# Reshaping a nanobody against an SRPBCC domain-containing protein

The target, an SRPBCC domain-containing protein from Pseudomonadaceae: MGMKKPHLEIEKAAVDGDKFEGLVLYELVAMPKTFKWWVPENKDEYRTALGNPPVFSCAPQYCTLTLDLGNGWEARATFNEVALSDWRSFFVRFKASTREIMEKYYGI

The starting binder, a 113-residue nanobody: DVQLQASGGGSVQAGGSLRLSCVASQNISSFISVGWYRQVPGSQRERVALIYKDFTFYAGSVEGRFTISRDNAKNSIYLQMNNLKPEDSAVYYCRASDDKSYWGQGTQVTVSS

Predicted complex (target, then binder):
């Protein structure tokens, strides 16, 4: 699995790619360690409402996770990369907050 | 009671950018939710973007173009609006809530084609 960048190559990282248990690191071939995509190794364990695995996108200073909620709304989290040491709990809390908001404002 | 002062509205051409600001009279870090709403005359006020706990949420009509942020040190809530469209024209209201809800007075955004 990987992100599609038509003019940029992305590959599984050769170094430090197993830093966070259960995640796999992808990087740009030409610019390793500048932009990172952490993806669950077991893609079936955690999926968004649209059926995609979460992708934790990291720039040098911070990371983001975006969930399309499947009803014309988008949820976004910004976090420090070290939070990925406990990414399963983070993702569960993030999804729970999205359900609370959708239930509160949209009855779903 | 908390007072919210909204500013930063104005007139821009389609494709332009504006940054809305909302300054609170007291510490905004205590609110569980802060956000921006908008209203066109004759319609209900609609939710545009909000911060709930530590997460941000956006209406699909503004996805990718708008970014909500909070600066607790300045007691301020912001809405960065890029690639504006005529459909974004409205009065924008900031809101902060805990057990009670507090609203800003609104700031007009007008986007011409």
């Amino acid at each position: 699995m990987g992100m599609k960048k038509p003019h940029l190559e992305i590959e599984k990282a050769a170094v430090d790619g197993d830093k966070f248990e259960g995640l796999v690191l992808y990087e740009l071939v030409a610019m390793p360690k500048t932009f990172k995509w952490w993806v669950p190794e077991n893609k079936d364990e955690y999926r968004t409402a649209l059926g995609n695995p979460p992708v934790f996108s990291c720039a040098p200073q911070y990371c983001t996770l975006t969930l399309d909620l499947g009803n014309g709304w988008e949820a976004r989290a910004t976090f420090n990369e070290v939070a990925l040491s406990d990414w399963r709990s983070f993702f569960v809390r993030f999804k729970a907050s999205t359900r609370e908001i959708m239930e509160k404002y949209y009855g779903i | 009671d908390v007072q919210l002062q909204a500013s930063g509205g104005g007139s821009v051409q389609a494709g332009g950018s504006l940054r809305l600001s909302c300054v609170a009279s007291q510490n905004i870090s205590s609110f569980i939710s802060v956000g921006w709403y908008r209203q066109v005359p004759g319609s209900q006020r609609e939710r545009v973007a909000l911060i709930y706990k530590d997460f941000t949420f956006y209406a699909g009509s503004v996805e990718g173009r708008f970014t909500i942020s909070r600066d607790n040190a300045k007691n301020s809530i912001y809405l960065q609006m890029n690639n504006l469209k005529p459909e974004d024209s409205a009065v924008y209201y900031c809101r902060a809530s805990d057990d009670k809800s507090y609203w800003g007075q609104g700031t007009q955004v007008t986007v011409s084609s």

The target site combines a helical face (Phe94, Ser97, Thr98, Ile101, Met102, Tyr105, Tyr106), a strand from Trp73 to Arg76, and loop residues Leu69, Gly72 and Ile108. Numbering runs sequentially along each chain and follows no antibody scheme. All structures and binding effects here are computed rather than measured.

1. The starting design is the current lead, but it has no reliable modelled position on the target, so the contacts of its CDR2 residue Phe57 are unknown. Does F57K compromise binding? Result: Yes, predicted binding is compromised. The lysine variant cannot be placed either, leaving the cause open.

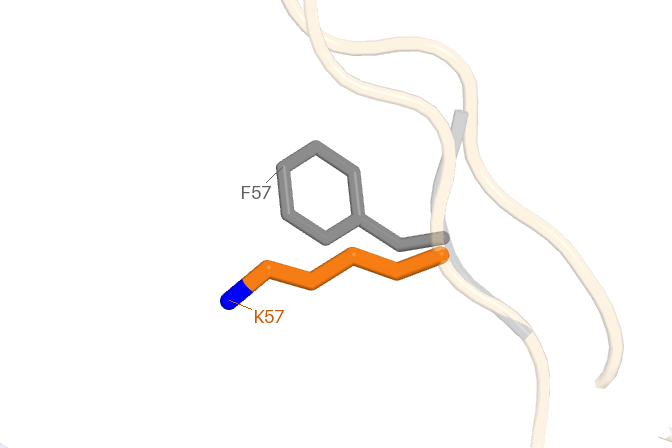
F57K, with the old binder laid onto the new pose, the old side chain gray and the new orange; target residues, blue in other close-ups, are too distant to draw. These views use one predicted model apiece and draw its polar contacts as dashes; a bond that most other predictions lack is treated as absent in the text.

2. Y52F and F57L alter CDR2, and R95K alters CDR3, all at positions without known contacts. Would you keep this variant or drop it? Result: Drop it; predicted binding suffers. There is still no dependable complex to explain why.

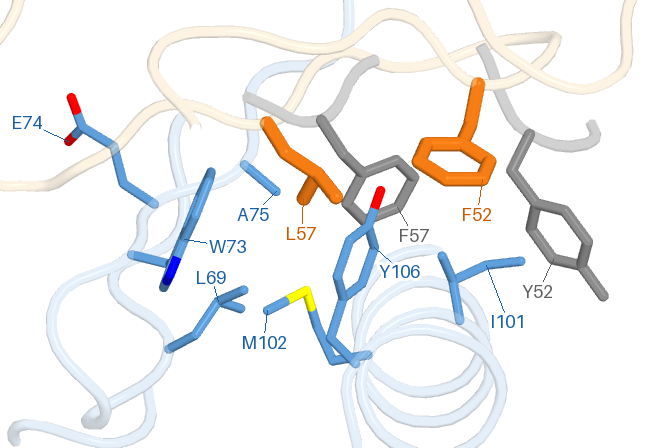
F57L and Y52F beside target residues including Trp73, Ile101 and Tyr106.

3. F55L trades a CDR2 ring, its contacts unknown, for a branched aliphatic side chain. Would it strengthen the binder's grip? Result: Yes, it strengthens predicted binding, and this variant becomes the current lead. The binder now takes a defined position, with Leu55 against target Phe94 and Ile101. Leucine plausibly suits these nonpolar neighbours, though the contacts do not explain why phenylalanine does less well.

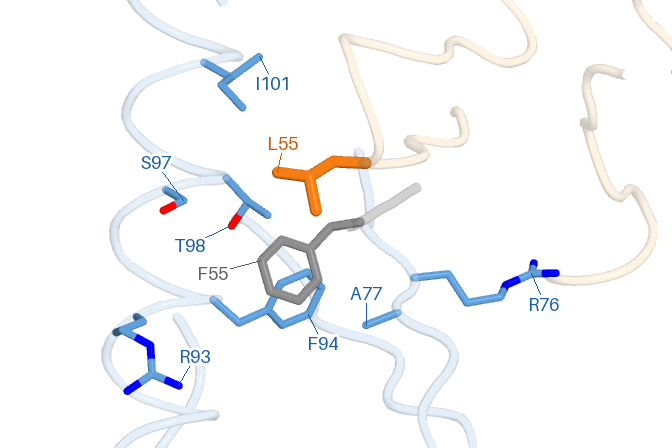
F55L with target residues including Phe94, Ser97, Thr98 and Ile101.

4. Binder Tyr52 rests against target Ile101, Tyr105 and Tyr106. Is the Y52W variant a weaker or stronger partner? Result: Weaker, by prediction. Its placement becomes uncertain, perhaps because the larger indole fits this patch poorly.

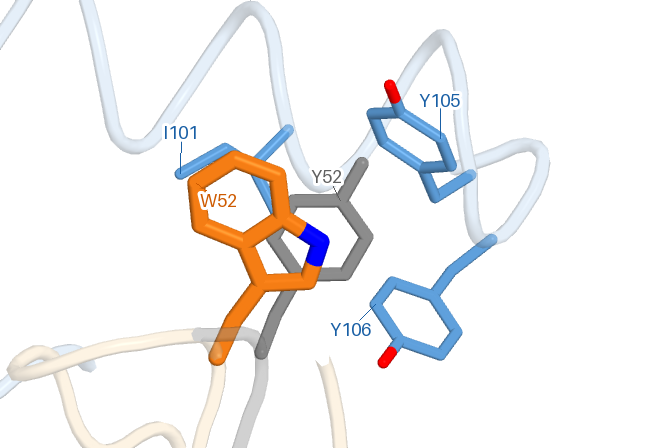
Y52W beside target Ile101, Tyr105 and Tyr106.

5. Y52S takes the ring away from that same patch and leaves a short side chain with a hydroxyl. What is your verdict? Result: Detrimental to predicted binding. No clear binding mode emerges, which suggests that a hydroxyl cannot stand in for tyrosine's reach and packing surface.

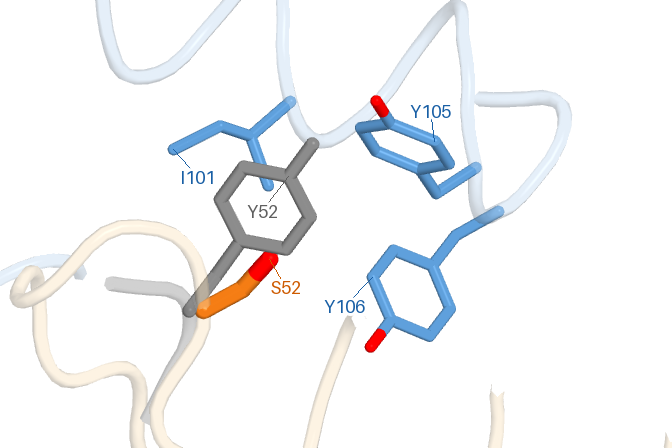
Y52S beside target Ile101, Tyr105 and Tyr106.

6. Binder Ile51 grazes target Tyr106, Leu55 meets target Phe94 and Ile101, and Phe57 nestles among target Leu69, Trp73, Ala75, Thr98, Ile101 and Met102. Do I51W, L55S and F57E compromise binding? Result: Yes, predicted binding is badly compromised, and the binder has no settled position. Putting a charge in the largely nonpolar pocket around Phe57 is a likely cost, but the three effects cannot be separated.

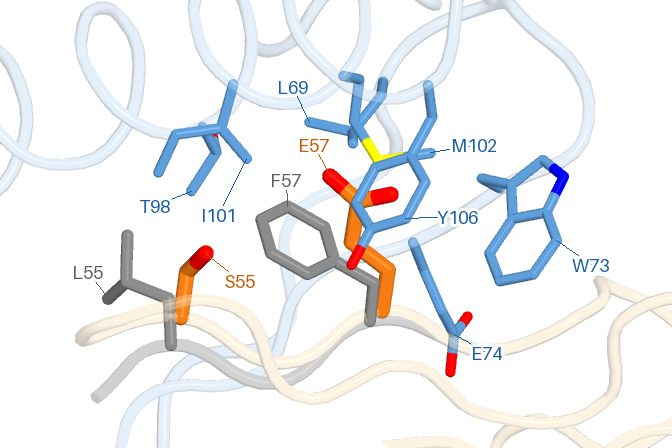
F57E and L55S, laid onto the earlier design's pose, near target Leu69, Trp73, Ile101 and Met102.

7. Binder Leu50 touches target Trp73 and Tyr106. Binder Tyr58 pairs its backbone with target Glu74 and leans on Arg76, while CDR3's Asp98 has no lasting contact. Would you keep or drop a variant with L50V, Y58H and D98Y? Result: Drop it; binding is expected to suffer. The complex becomes uncertain, possibly because the smaller side chains at 50 and 58 offer less packing.

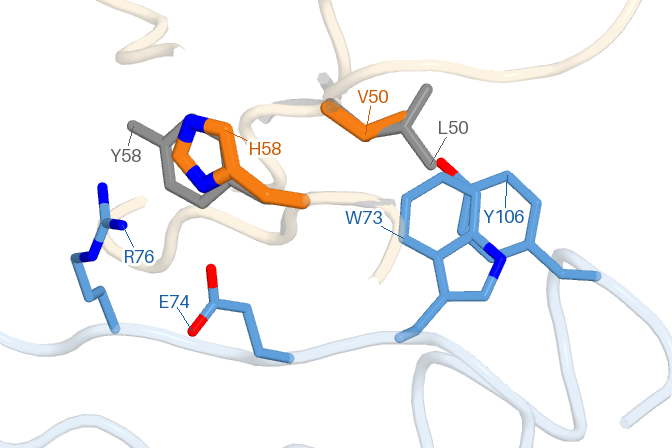
Y58H and L50V with target Trp73, Glu74, Arg76 and Tyr106.

8. Y58W enlarges the binder ring that lies against target Arg76. Would it strengthen the grip? Result: No, it weakens the modelled grip, and no reliable arrangement remains. Tryptophan can stack on arginine too, so the difficulty may be its shape.

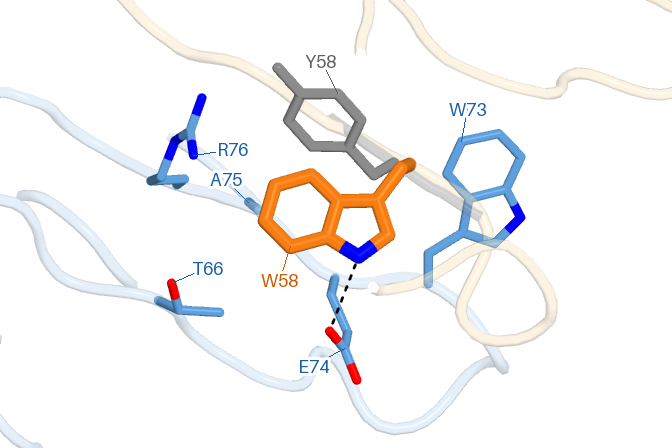
Y58W with target Thr66 and Trp73 through Arg76.

9. Y52L, L55K and F57D change three binder residues that all touch target Ile101. Is this variant a weaker or stronger partner? Result: Much weaker, the prediction says, with no trustworthy placement. Two new charges facing a water-repelling surface are probably costly, and losing the ring at 52 may add to that.

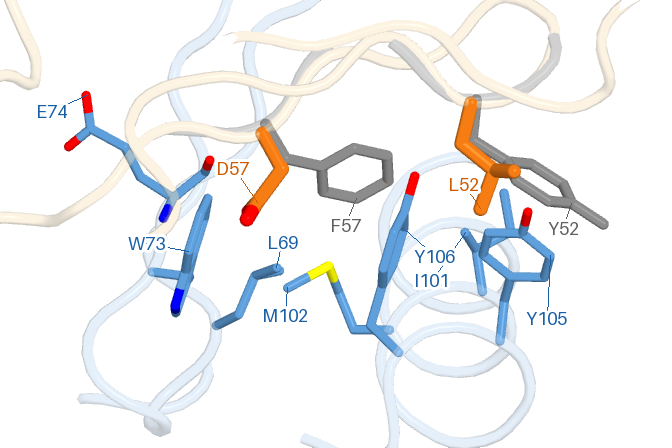
F57D and Y52L, laid onto the earlier design's pose, near target Trp73, Ile101, Tyr105 and Tyr106.

10. CDR1's Ser33 touches target Tyr105 and hydrogen-bonds to Tyr106. Binder Phe57 fills its pocket, and CDR3's Ser97 hydrogen-bonds to target Tyr105. What is the verdict on S33T, F57I and S97R? Result: Strongly detrimental in the computation. The binder cannot be placed with confidence. Larger residues may disrupt the serines' bonds, and isoleucine may fill the pocket poorly.

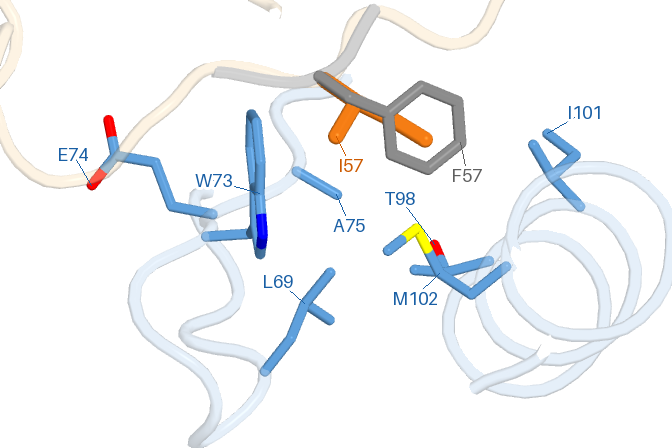
F57I among target residues including Leu69, Trp73, Ala75 and Met102.

11. CDR1's Ile32 brushes target Tyr105, and binder Thr56, next to the pocket-filling Phe57, hydrogen-bonds to the backbone of target Arg76. Do I32E, T56E and F57Y compromise binding? Result: Yes, predicted binding falls steeply and the binding mode is unresolved. The added charges, a hydroxyl in the pocket, or both could be responsible.

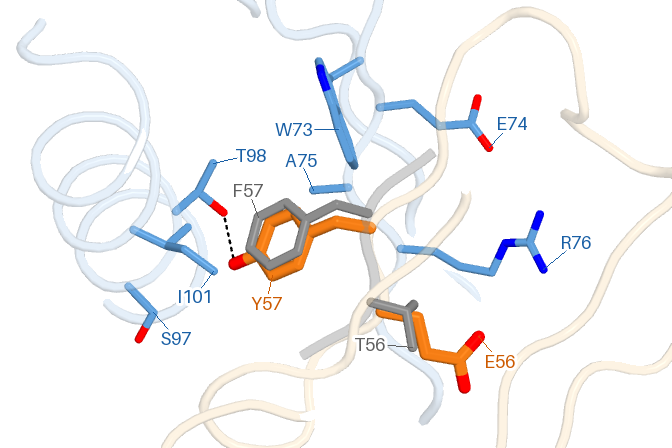
F57Y and T56E near target Trp73, Arg76, Thr98 and Ile101.

12. Binder Ala59, in CDR2, sits against target Trp73. Would you keep the A59D variant or drop it? Result: Drop it; predicted binding suffers greatly. No definite complex is modelled, probably because a carboxylate pressed against the indole would shed water with little in return.

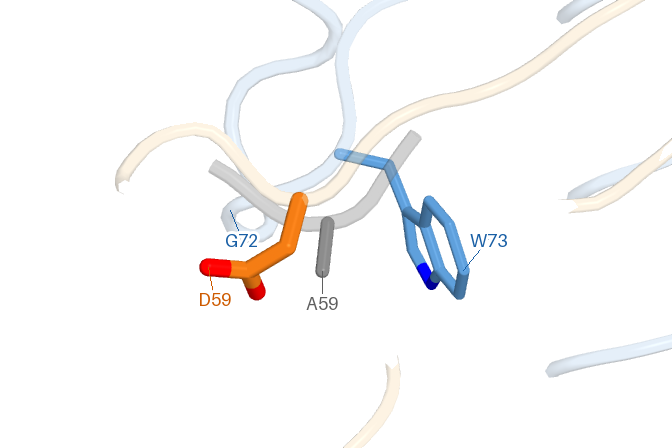
A59D beside target Gly72 and Trp73.

13. A59V puts a branched side chain at the same contact with target Trp73. Would it strengthen the grip? Result: Yes, predicted binding strengthens, and A59V joins F55L in the current lead. Val59 still meets Trp73, and its extra nonpolar surface likely suits the ring. Elsewhere, binder framework residue Arg47 gains contact with target Ile108, while binder Leu55 loses target Ile101.

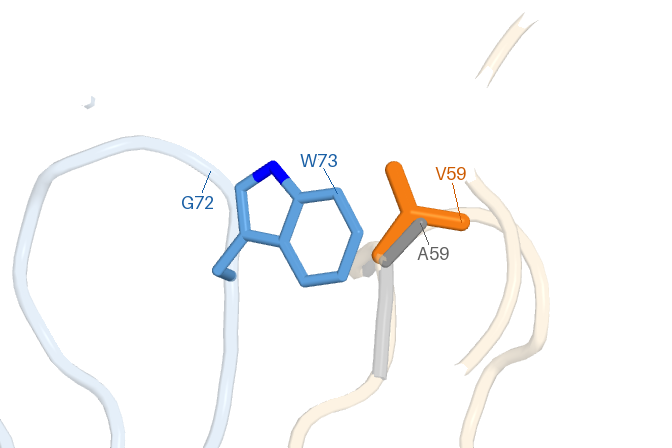
A59V beside target Gly72 and Trp73.

14. Binder Leu55 now touches only target Phe94, binder Thr56 bonds to the backbone of target Arg76, and CDR3's Lys100 has no steady partner. Do L55Y, T56Y and K100R make a weaker or stronger binder? Result: Much stronger, by prediction, and all three enter the current lead. Tyr55 lies against target Phe94, Ser97, Thr98 and Ile101 and hydrogen-bonds to that serine. Tyr56 keeps the backbone pairing with Arg76 but loses threonine's additional bond, and Arg100 makes no lasting contact. The contacts point toward Tyr55, although no variant tests it alone.

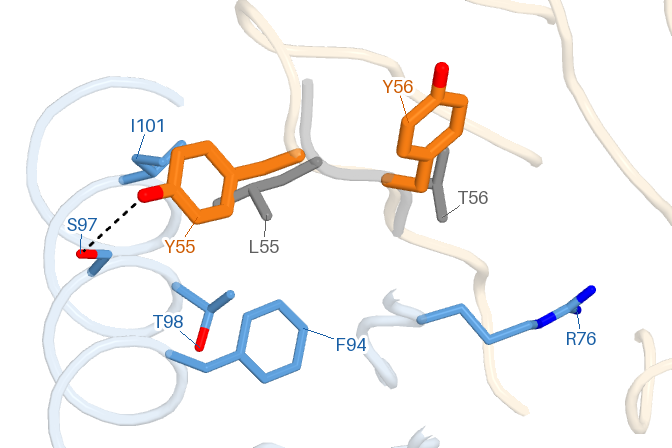
L55Y and T56Y with target Arg76, Phe94, Ser97, Thr98 and Ile101.

15. Binder Tyr52 covers target Ile101, Tyr105 and Tyr106, while Tyr56 and Tyr58 pair with the target strand. What is the verdict on Y52D, Y56D and Y58I? Result: Severely detrimental to predicted binding. The binder's position becomes unclear. Backbone bonds need no particular side chain, so lost ring packing and added charge seem the likelier causes.

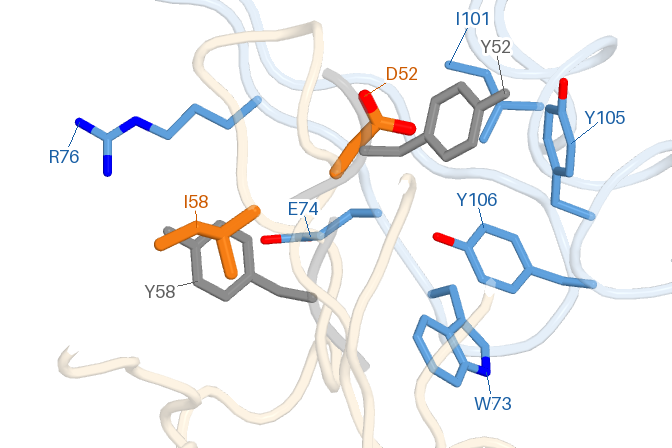
Y52D and Y58I near target Glu74, Arg76, Ile101, Tyr105 and Tyr106.

16. F57Y adds only a hydroxyl to the binder ring lodged between the target's strand and helical face. Does it compromise binding? Result: Yes, predicted binding is heavily compromised, with no secure placement. This isolated replacement suggests that the pocket lacks either room or a hydrogen-bond partner for the hydroxyl.

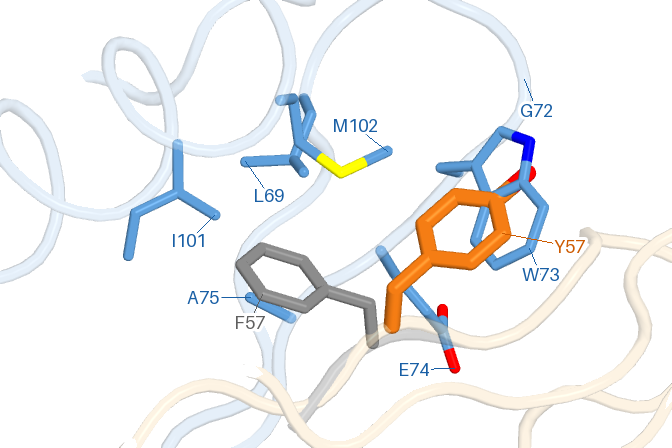
F57Y, laid onto the earlier design's pose, near target Leu69, Trp73, Ala75 and Met102.

17. Y52R swaps the binder ring on target Ile101, Tyr105 and Tyr106 for a long cation. Would you keep it or drop it? Result: Drop it; computed binding suffers sharply, and the complex is ill-defined. Arginine can pair with aromatic rings, but this patch appears to prefer tyrosine's shape and neutrality.

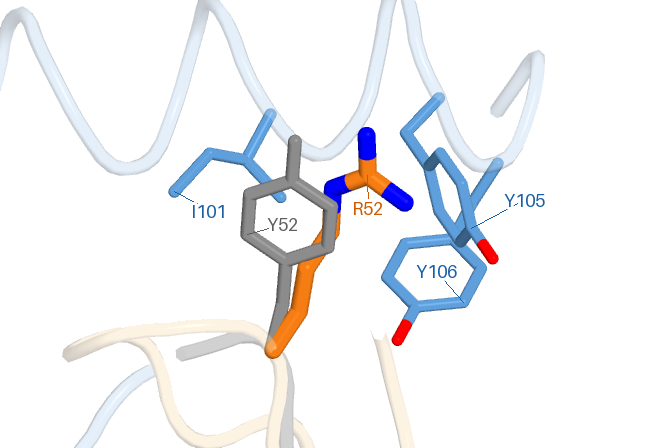
Y52R, laid onto the earlier design's pose, beside target Ile101, Tyr105 and Tyr106.

18. Binder Ile51 skims target Tyr106, while Tyr52 and Phe57 occupy their patch and pocket. Would I51L, Y52D and F57M strengthen the grip? Result: No, they greatly weaken the predicted grip. Leu51 has no steady contact, Asp52 touches target Ile101 and hydrogen-bonds to Tyr106, and Met57 reaches only target Trp73, Ala75 and Met102. Binder Ile32 and Ser33 lose their packing against target Tyr105, and binder Arg47 loses its bond to the Tyr106 backbone. The new hydrogen bond apparently cannot repay these losses.

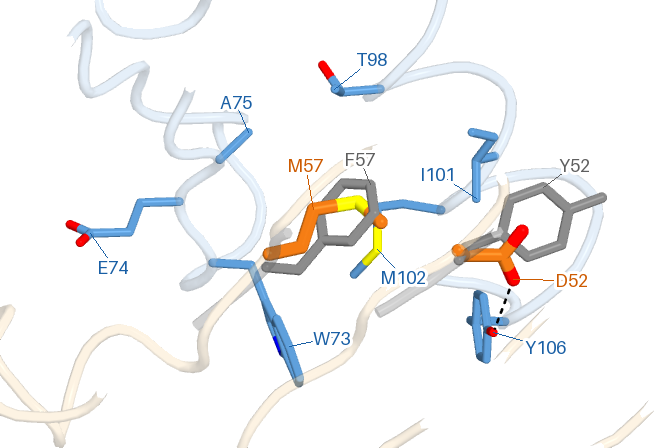
F57M and Y52D near target Trp73, Ala75, Ile101, Met102 and Tyr106.

19. Binder Ile32 rests on target Tyr105, binder Ser97 hydrogen-bonds to it, and binder Tyr58 engages target Glu74 and Arg76. Do I32L, Y58V and S97P make a weaker or stronger partner? Result: Far weaker, as modelled. Leu32 and Pro97 make no lasting contact, and Val58 keeps the Glu74 backbone bond but leaves Arg76. Binder Ser33 also loses target Tyr105, and binder Arg47 loses target Ile108 and the Tyr106 backbone bond. Strand pairing seems unable to compensate for the missing side-chain contacts.

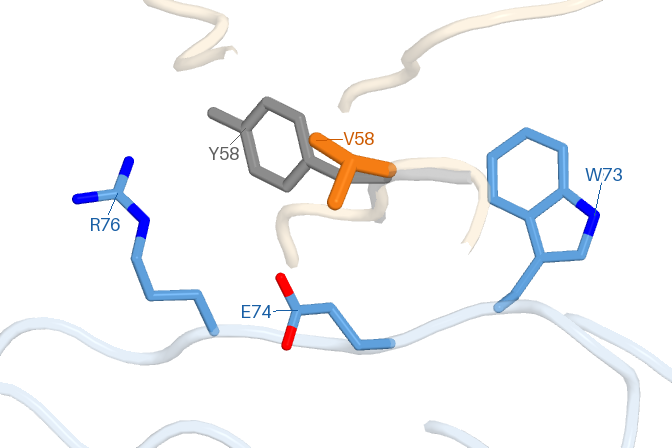
Y58V with target Trp73, Glu74 and Arg76.

The best design is variant 14, predicted to bind far better than the start and with a confidently modelled interface. It carries F55Y (by way of leucine), T56Y, A59V and K100R.

Its sequence: DVQLQASGGGSVQAGGSLRLSCVASQNISSFISVGWYRQVPGSQRERVALIYKDYYFYVGSVEGRFTISRDNAKNSIYLQMNNLKPEDSAVYYCRASDDRSYWGQGTQVTVSS

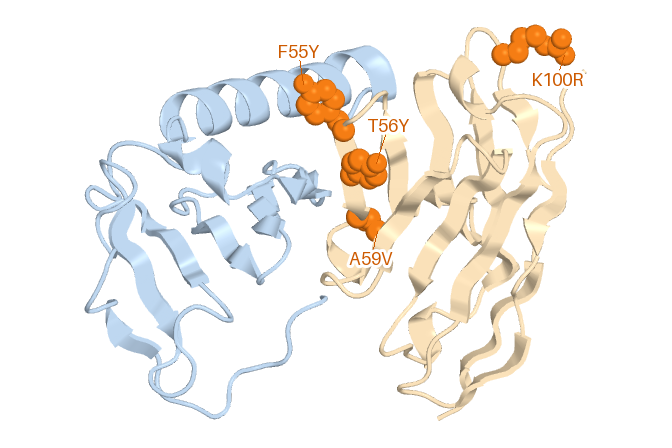
The final complex, with the target pale blue, the binder pale orange and side chains that differ from the start as orange spheres.

The predictions favor a binder whose CDR2 pairs with the target strand while laying uncharged side chains against the helical face. Binder residues 56, 58 and 60 make backbone bonds with target Arg76, Glu74 and Gly72, respectively. Position 57 favors phenylalanine in its nonpolar pocket, where even tyrosine is very costly. Tyrosine is favored at 52, against target Ile101, Tyr105 and Tyr106, and at 58, against target Arg76. At 59, valine suits target Trp73 better than alanine does. Tyrosine at 55 offers both packing and a hydrogen bond, though its benefit is seen only together with T56Y and K100R.

Around this core, the predictions favor keeping binder Ile32, Ser33 and Ser97 by target Tyr105, and binder Arg47 and Leu50 by target Trp73 and Tyr106, although none is tested alone. They disfavor charge at 52, 57 or 59, tryptophan at 52 or 58, and shrinking Tyr52 to serine.